# Editing a nanobody against a bacterial HIRAN domain-containing protein

Target, the HIRAN domain-containing protein: MGSTGSGNFSDYKRNIGNADQGGDSGQDRCSKAFNSSLEEVQTCQYFTNHGIVPPIGTEVHVNFIRPRLAVTDSNGFCIGYLPTSFNYLKACMDDNFNYEGIVSSSSNNPLPFVSVDIVHI

Starting nanobody, numbered sequentially along the chain: EVQVVESGGGLVQPGGSLRLSCAASGFSFEEVKVNLGWYRQAPGNQHERVAIIRYDGSPKYPDSVKGRFTISRDNAKNTGYLQMNSLKSEDTAVYYCAAYVFGRSVEEYWGQGTQVTVSS

A model of the two together, with the target as the first chain:
Amino acid sequence: MGSTGSGNFSDYKRNIGNADQGGDSGQDRCSKAFNSSLEEVQTCQYFTNHGIVPPIGTEVHVNFIRPRLAVTDSNGFCIGYLPTSFNYLKACMDDNFNYEGIVSSSSNNPLPFVSVDIVHI
Amino acid sequence: EVQVVESGGGLVQPGGSLRLSCAASGFSFEEVKVNLGWYRQAPGNQHERVAIIRYDGSPKYPDSVKGRFTISRDNAKNTGYLQMNSLKSEDTAVYYCAAYVFGRSVEEYWGQGTQVTVSS
């Protein structure tokens, strides 16, 4: 039902908001779309190779790169990591869920920052 | 107003087929990236993912329907489809279409559902 603010239609759709960690139950949790900021952006391959963060709208994918869930661009370059509160997604991925999305905000200053909107596939 | 609307549900015998449609309005599959999903819910159960098709046309299915169900899309008609073959009584559910629209953020739209009943 997500009816309050953030640019969506208030009574007719859900916008992906700030990270509500996890879901309500097993498979429902695996299907919930989410927004998250990424950790360790400054040290991941994307930033070290490009010197800047990816622009808004960049396609991203979630991959397990032991022991973390990494968010990568379409070429597989790590942009950053999901917070450990999302580690439940590994079990979802073992149960035939995959995750993709877009960079929803990013900035280079004062430190590299990226947040992503993620949906299952 | 943005919406998605399911149609094509009905009563069918085991072994039969149905084709569901998901008609979208308020945005264009040709102008924005959209992933479409089909989900189902029987009374007392949680939503179960049935199929998803990415904006590039790549489909994915859980094992429970793989080989029997086919998701497709016609971007020119702004419509997604779920072809359901070899239907079983356990496929009885309300089927929902969801659209994930990629813009500056991802917007999620759900239809109101269409009933599929598989019964002899």
């Amino acid at each position: 039902m997500g009816s309050t603010g953030s640019g969506n239609f208030s009574d007719y759709k859900r916008n992906i908001g700030n990270a509500d960690q996890g879901g309500d139950s097993g498979q429902d949790r695996c299907s919930k779309a989410f927004n998250s900021s990424l950790e360790e952006v400054q040290t991941c391959q994307y930033f070290t190779n490009h010197g800047i963060v990816p622009p808004i709208g960049t396609e991203v994918h979630v991959n397990f790169i032991r022991p973390r869930l990494a968010v990568t661009d379409s070429n597989g370059f790590c942009i950053g990591y999901l917070p450990t509160s999302f580690n439940y997604l590994k079990a979802c991925m073992d149960d035939n869920f995959n995750y993709e999305g877009i960079v929803s905000s990013s900035s280079n200053n004062p430190l590299p920052f990226v947040s992503v909107d993620i949906v299952h596939i | 107003e943005v919406q998605v609307v399911e149609s094509g549900g009905g009563l069918v015998q085991p072994g039969g087929s149905l084709r569901l449609s998901c008609a979208a309005s308020g945005f264009s599959f040709e102008e924005v990236k959209v992933n479409l999903g089909w989900y189902r819910q029987a009374p007392g159960n949680q939503h179960e993912r049935v199929a998803i098709i990415r904006y590039d046309g790549s489909p994915k299915y859980p094992d429970s329907v793989k080989g029997r169900f086919t998701i497709s899309r016609d971007n020119a008609k702004n419509t997604g489809y779920l072809q359901m073959n070899s239907l079983k009584s356990e496929d009885t559910a309300v089927y929902y279409c969801a659209a994930y629209v990629f813009g500056r953020s991802v917007e999620e739209y759900w239809g109101q559902g269409t009933q599929v009943t598989v019964s002899s």

Every structure and binding outcome here is a prediction from a modelled interface, not a measurement.

## 1. V106F

Problem: Binder V106, in CDR3, rests against target I102 and D117, and its backbone hydrogen-bonds to D117. Imagine changing only V106F. How would predicted affinity compare with the template, meaning the best design so far?

Solution: Predicted affinity is comparable, so the starting nanobody stays the template. The pose shifts, and F106 meets target A33, F34, D117, I118 and V119. This wider packing may offset the lost hydrogen bond and I102 contact.

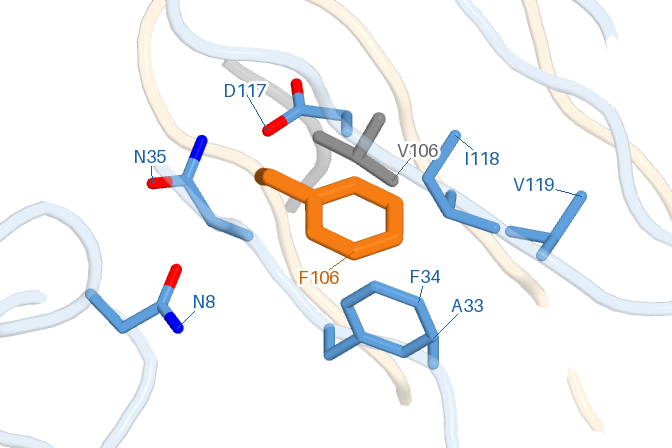
V106F near target A33, F34, D117 and V119, with the old side chain gray, the new one orange and target residues blue. Here and below, any dashes link polar atoms that lie close in one sampled model; only those that persist from model to model count as bonds in the text.

## 2. S105Y

Problem: Binder S105, in CDR3, only grazes target I102 and D117. I need a binder at least as good as the template. Does S105Y clear that bar?

Solution: No, it is predicted to fall far short. The model finds no reliable pose, so contacts cannot explain the loss. Perhaps a rigid aromatic ring fits poorly here.

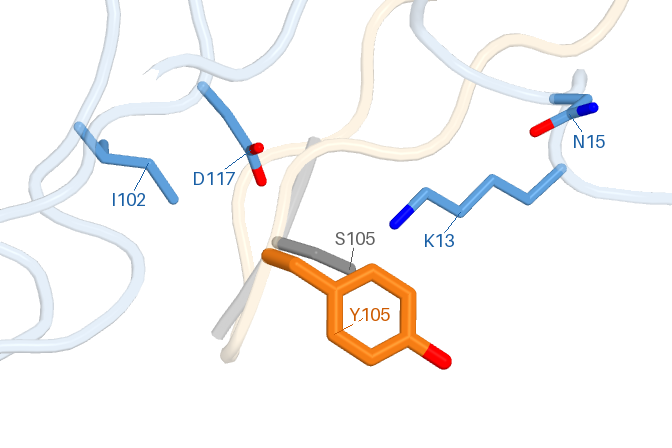
S105Y with target K13, N15, I102 and D117.

## 3. R54N and V106F

Problem: Binder R54, in CDR2, forms salt bridges with target E59 and E100 and lies against E100 and I121. Binder V106 contacts target I102 and D117. Would the R54N, V106F variant bind better or worse than the template?

Solution: Far worse, the prediction says, with no dependable pose. Since V106F alone is about neutral, suspicion falls on R54N: a short, uncharged asparagine cannot form either salt bridge.

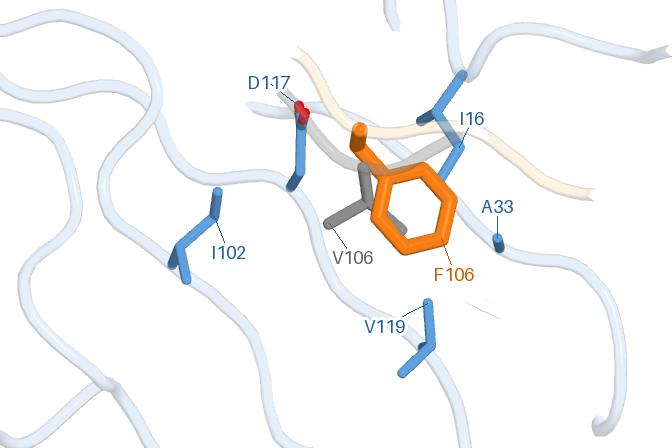
V106F laid onto the template's pose, near target I102, D117 and V119.

## 4. R54V

Problem: Imagine a variant differing only by R54V, which puts a small hydrophobic residue in place of the arginine bridging target E59 and E100. How would its affinity compare?

Solution: Predicted affinity is much lower, and the binder's placement becomes uncertain. This lone edit shows that R54 matters, probably because it delivers a positive charge to both glutamates.

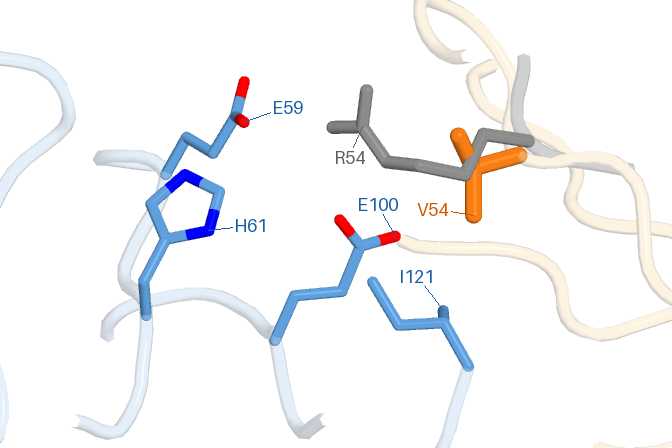
R54V overlaid on the template's pose, with target E59, E100 and I121.

## 5. R54D and E107L

Problem: Binder R54 pairs with target E59 and E100, while E107, in CDR3, forms a salt bridge with target K13. Does a variant with R54D and E107L at least match the template?

Solution: No, modelled binding falls far short, and no convincing complex emerges. Aspartate likely repels the glutamates, and leucine cannot pair with lysine, though their shares of the loss cannot be separated.

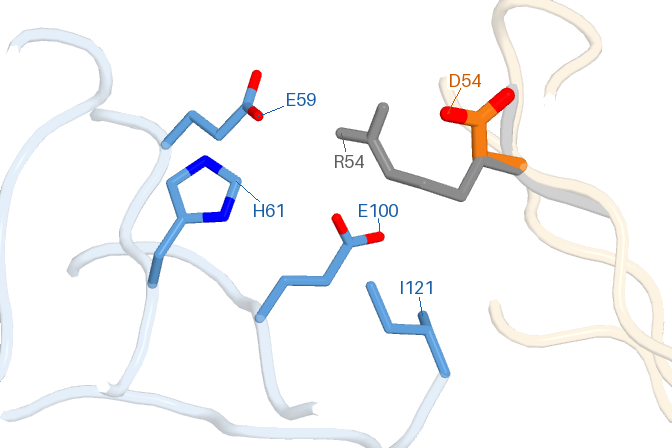
R54D placed on the template's pose beside target E59, H61 and E100.

## 6. Y100M and F102R

Problem: In the binder's CDR3, Y100 leans on target V119, and F102 covers target G101 and I102. Would Y100M with F102R bind better or worse than the template?

Solution: Binding is predicted to be far worse, with no trustworthy pose. Removing both rings and bringing a charge to a nonpolar patch plausibly spoils the packing. Either edit could be responsible.

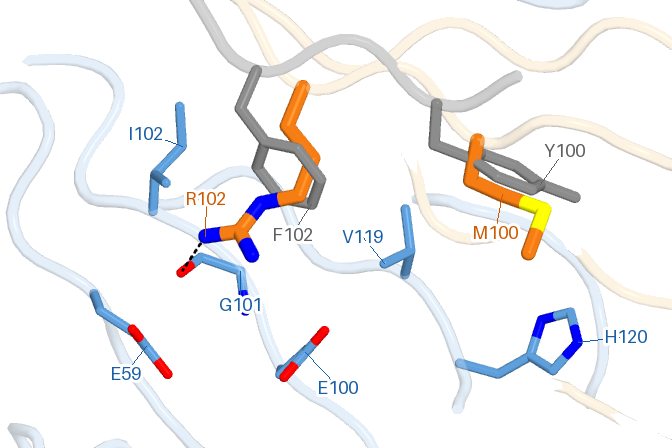
Y100M and F102R with target G101, I102 and V119.

## 7. R54K and E108M

Problem: Binder R54 bridges target E59 and E100, whereas E108, in CDR3, just brushes target K13, R14 and A33. Picture a variant with R54K and E108M. How would its affinity compare?

Solution: Computed affinity is much lower, and the pose is unresolved. Lysine keeps the charge but lacks arginine's broad, forked tip, which may be needed to hold both glutamates. Losing an acid near target K13 and R14 could also hurt.

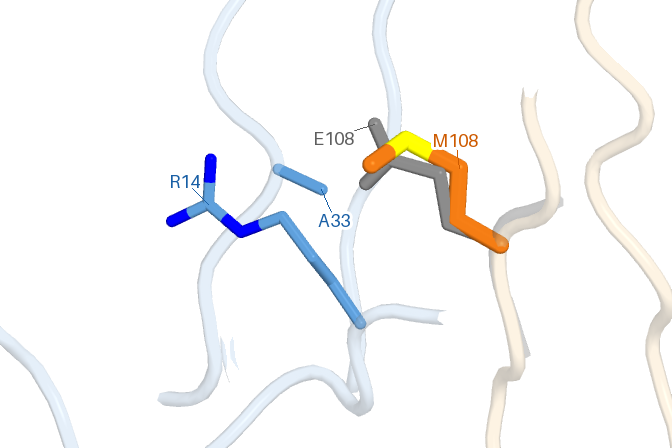
E108M set onto the template's pose, next to target R14 and A33.

## 8. I52F and R54K

Problem: Binder I52, in CDR2, sits against target H120 and I121, and R54 also touches I121 while pairing with the glutamates. Is the I52F, R54K variant at least as good as the template?

Solution: No, it is predicted to miss by a wide margin, without a credible pose. Phenylalanine may crowd the end of the target chain while lysine weakens the charge pairing, but neither edit is tested alone.

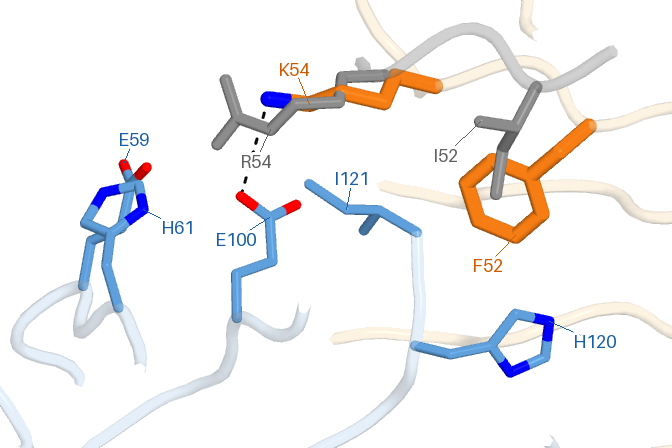
I52F and R54K with target E59, E100, H120 and I121.

## 9. Y55S and S105V

Problem: Binder Y55, in CDR2, hydrogen-bonds to target E59, and S105 skims target I102 and D117. Would Y55S with S105V bind better or worse?

Solution: Far worse in the model, so the template is still the starting nanobody. There is no reliable pose to inspect. Serine may be too short to reach E59, or branched valine may suit the CDR3 loop poorly.

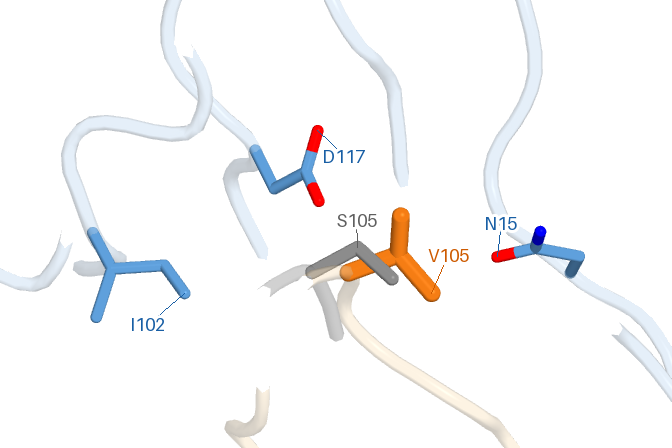
S105V superimposed on the template's pose, with target N15, I102 and D117.

## 10. G103L and V106I

Problem: Binder G103, in CDR3, makes only glancing contact with target I102, while V106 rests on I102 and D117. Imagine making G103L and V106I together. How would affinity compare?

Solution: Predicted affinity is higher, and both edits enter the template. In a shifted pose, I106 keeps valine's contacts, including the backbone hydrogen bond to D117, and adds target G101 and V119. L103 still hardly meets I102. Fuller hydrophobic packing by isoleucine is a likely explanation, although replacing a flexible glycine could also steady the loop.

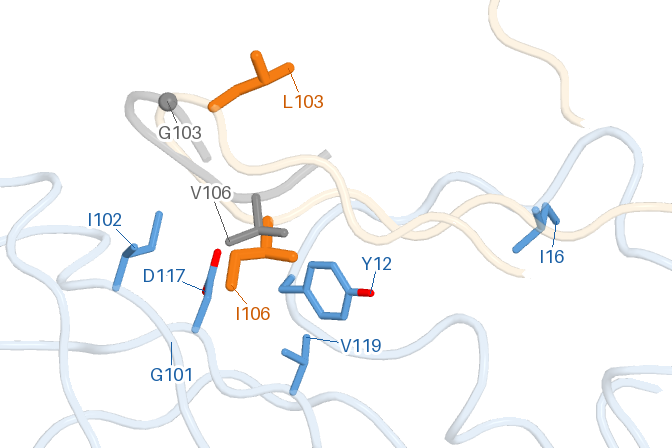
G103L and V106I with target G101, I102, D117 and V119.

## 11. I106D

Problem: Binder I106 now nestles among target G101, I102, D117 and V119. I need a binder that at least equals this new template. Does I106D qualify?

Solution: No, its predicted binding is far weaker, and the model cannot place it with confidence. Aspartate would bring a negative charge into largely nonpolar surroundings beside target D117, probably costing packing and adding repulsion.

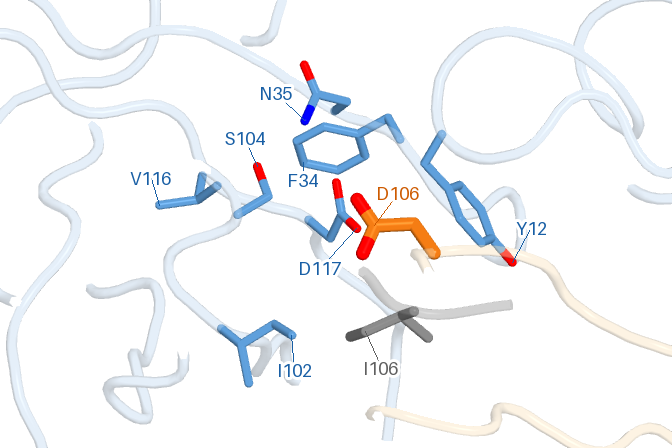
I106D laid onto the template's pose, near target I102, S104 and D117.

## 12. Y100S

Problem: The ring of binder Y100 lies against target V119. Would the Y100S variant bind better or worse than the template?

Solution: It is predicted to bind far worse. Serine scarcely reaches V119, and the pose shifts. Binder F102 gains contact with target G101, but a backbone hydrogen bond between binder H47 and target G26 disappears. The large ring probably both covers V119 and helps set the nanobody's orientation.

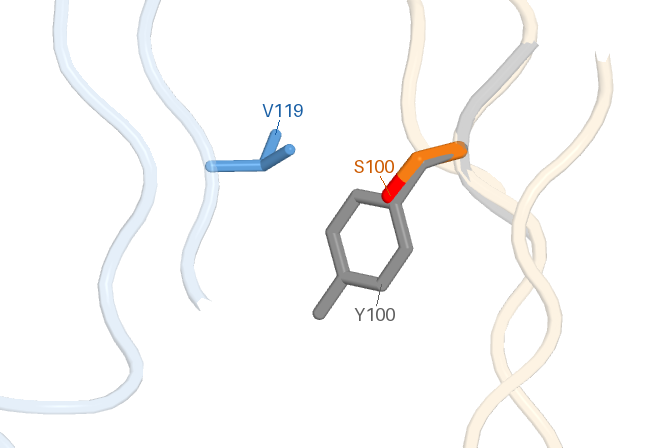
Y100S and target V119, with the old binder laid onto the new pose.

## 13. R54K and L103S

Problem: Binder R54 pairs with target E59 and E100, and L103 lightly touches target I102. Suppose a variant differs only by R54K and L103S. How would its affinity compare?

Solution: Modelled affinity is lower. K54 keeps the packing against E100 and I121 and the salt bridge to E100, but loses E59. S103 remains marginal to the interface, and the bond from binder H47 to target G26 is lost. This supports the idea that arginine serves both glutamates better than lysine, though L103S may contribute.

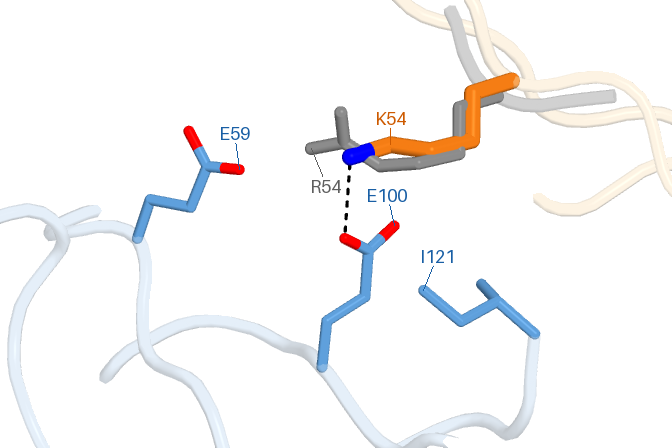
R54K with target E59, E100 and I121.

## 14. E107K

Problem: In the current template, binder E107 only brushes target K13, its former salt-bridge partner. Does E107K bind at least as well as the template?

Solution: No, it is predicted to fall short. The pose shifts, K107 makes faint contact with target G7, and binder H47 again loses its bond to target G26. Repulsion from target K13 is a plausible cause, since charges interact even without close contact.

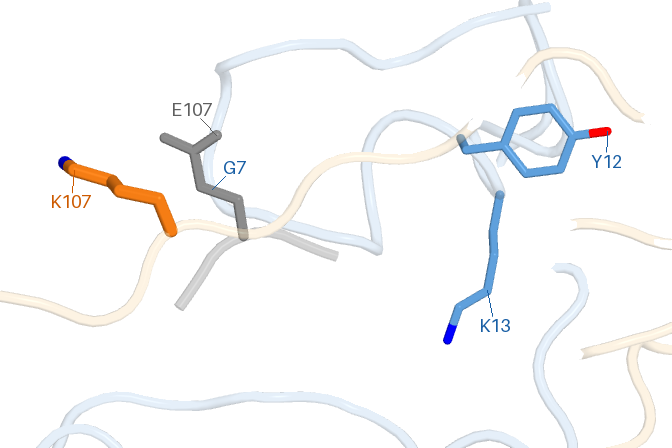
E107K with target G7, Y12 and K13.

## 15. R104K and E108Y

Problem: In the binder's CDR3, R104 grazes target I56, I102, V103 and S104, and E108 grazes target Y12, K13, Q27 and A33. Would R104K with E108Y bind better or worse?

Solution: Far worse, by prediction, with no settled pose. Such light contacts do not explain so large a loss. As in variant 7, removing an acid near the target's basic loop may play a part.

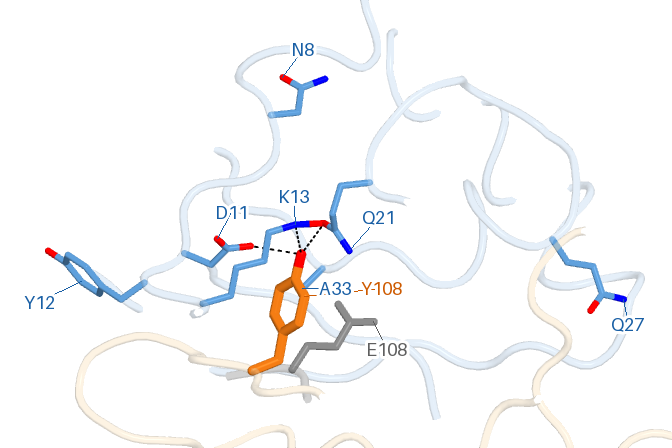
E108Y with target Y12, K13, Q27 and A33.

## 16. S105R

Problem: Binder S105 still sits at the fringe of target I102 and D117. Imagine a variant with S105R as its only edit. How would its affinity compare with the template's?

Solution: Predicted affinity is higher, and S105R is carried forward. R105 lies against target S104 and D117 and forms a salt bridge with D117. Elsewhere, the backbone of binder Y61 gains a hydrogen bond to target N96. Tyrosine at 105 fares badly on the earlier template, so the gain probably reflects flexible reach and complementary charge more than size.

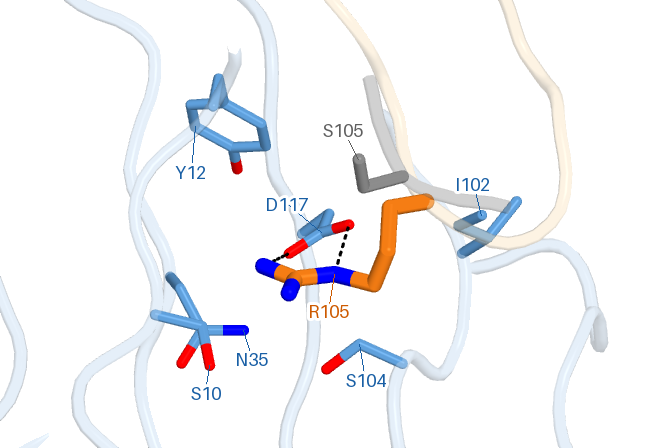
S105R with target I102, S104 and D117.

## What the predictions favor

The best design carries G103L, S105R and V106I, and is predicted to bind far better than the starting nanobody.

Final sequence: EVQVVESGGGLVQPGGSLRLSCAASGFSFEEVKVNLGWYRQAPGNQHERVAIIRYDGSPKYPDSVKGRFTISRDNAKNTGYLQMNSLKSEDTAVYYCAAYVFLRRIEEYWGQGTQVTVSS

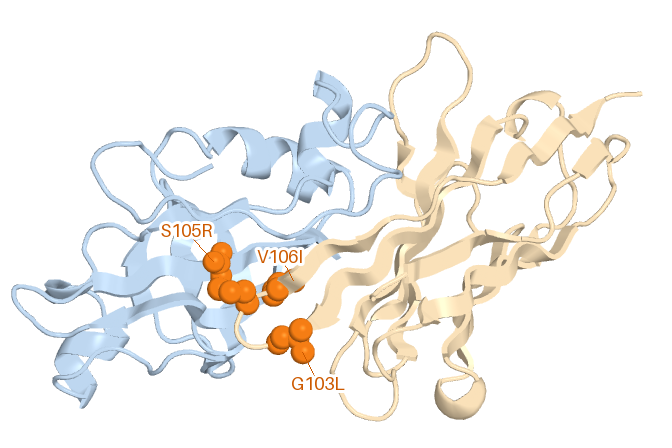
The final complex, with the target pale blue, the binder pale orange and the G103L, S105R and V106I side chains as orange spheres.

The predictions favor a binder that covers the nonpolar strand surface at target G101, I102 and V119. That calls for a hydrophobic residue at binder position 106, isoleucine in the best design, and the large ring of Y100. Binder F102 adds packing, although it is never edited alone, and the separate value of L103 is likewise unknown.

Around that patch, the predictions favor complementary charges: arginine at binder 54 for target E59 and E100, and arginine at 105 for target D117. Acids at binder 107 and 108 appear to suit target K13 and R14, with E108 pairing with R14 in the final model.

The rest of the modelled interface comes from the starting design. Binder Y39, R49, I52 and K60 hold the region around target N96, H120 and I121, and binder N35 hydrogen-bonds to target E100. Of these, only I52 is edited, and never alone.

The predictions argue against replacing binder R54, shrinking Y100, or placing tyrosine at 105, aspartate at 106 or lysine at 107.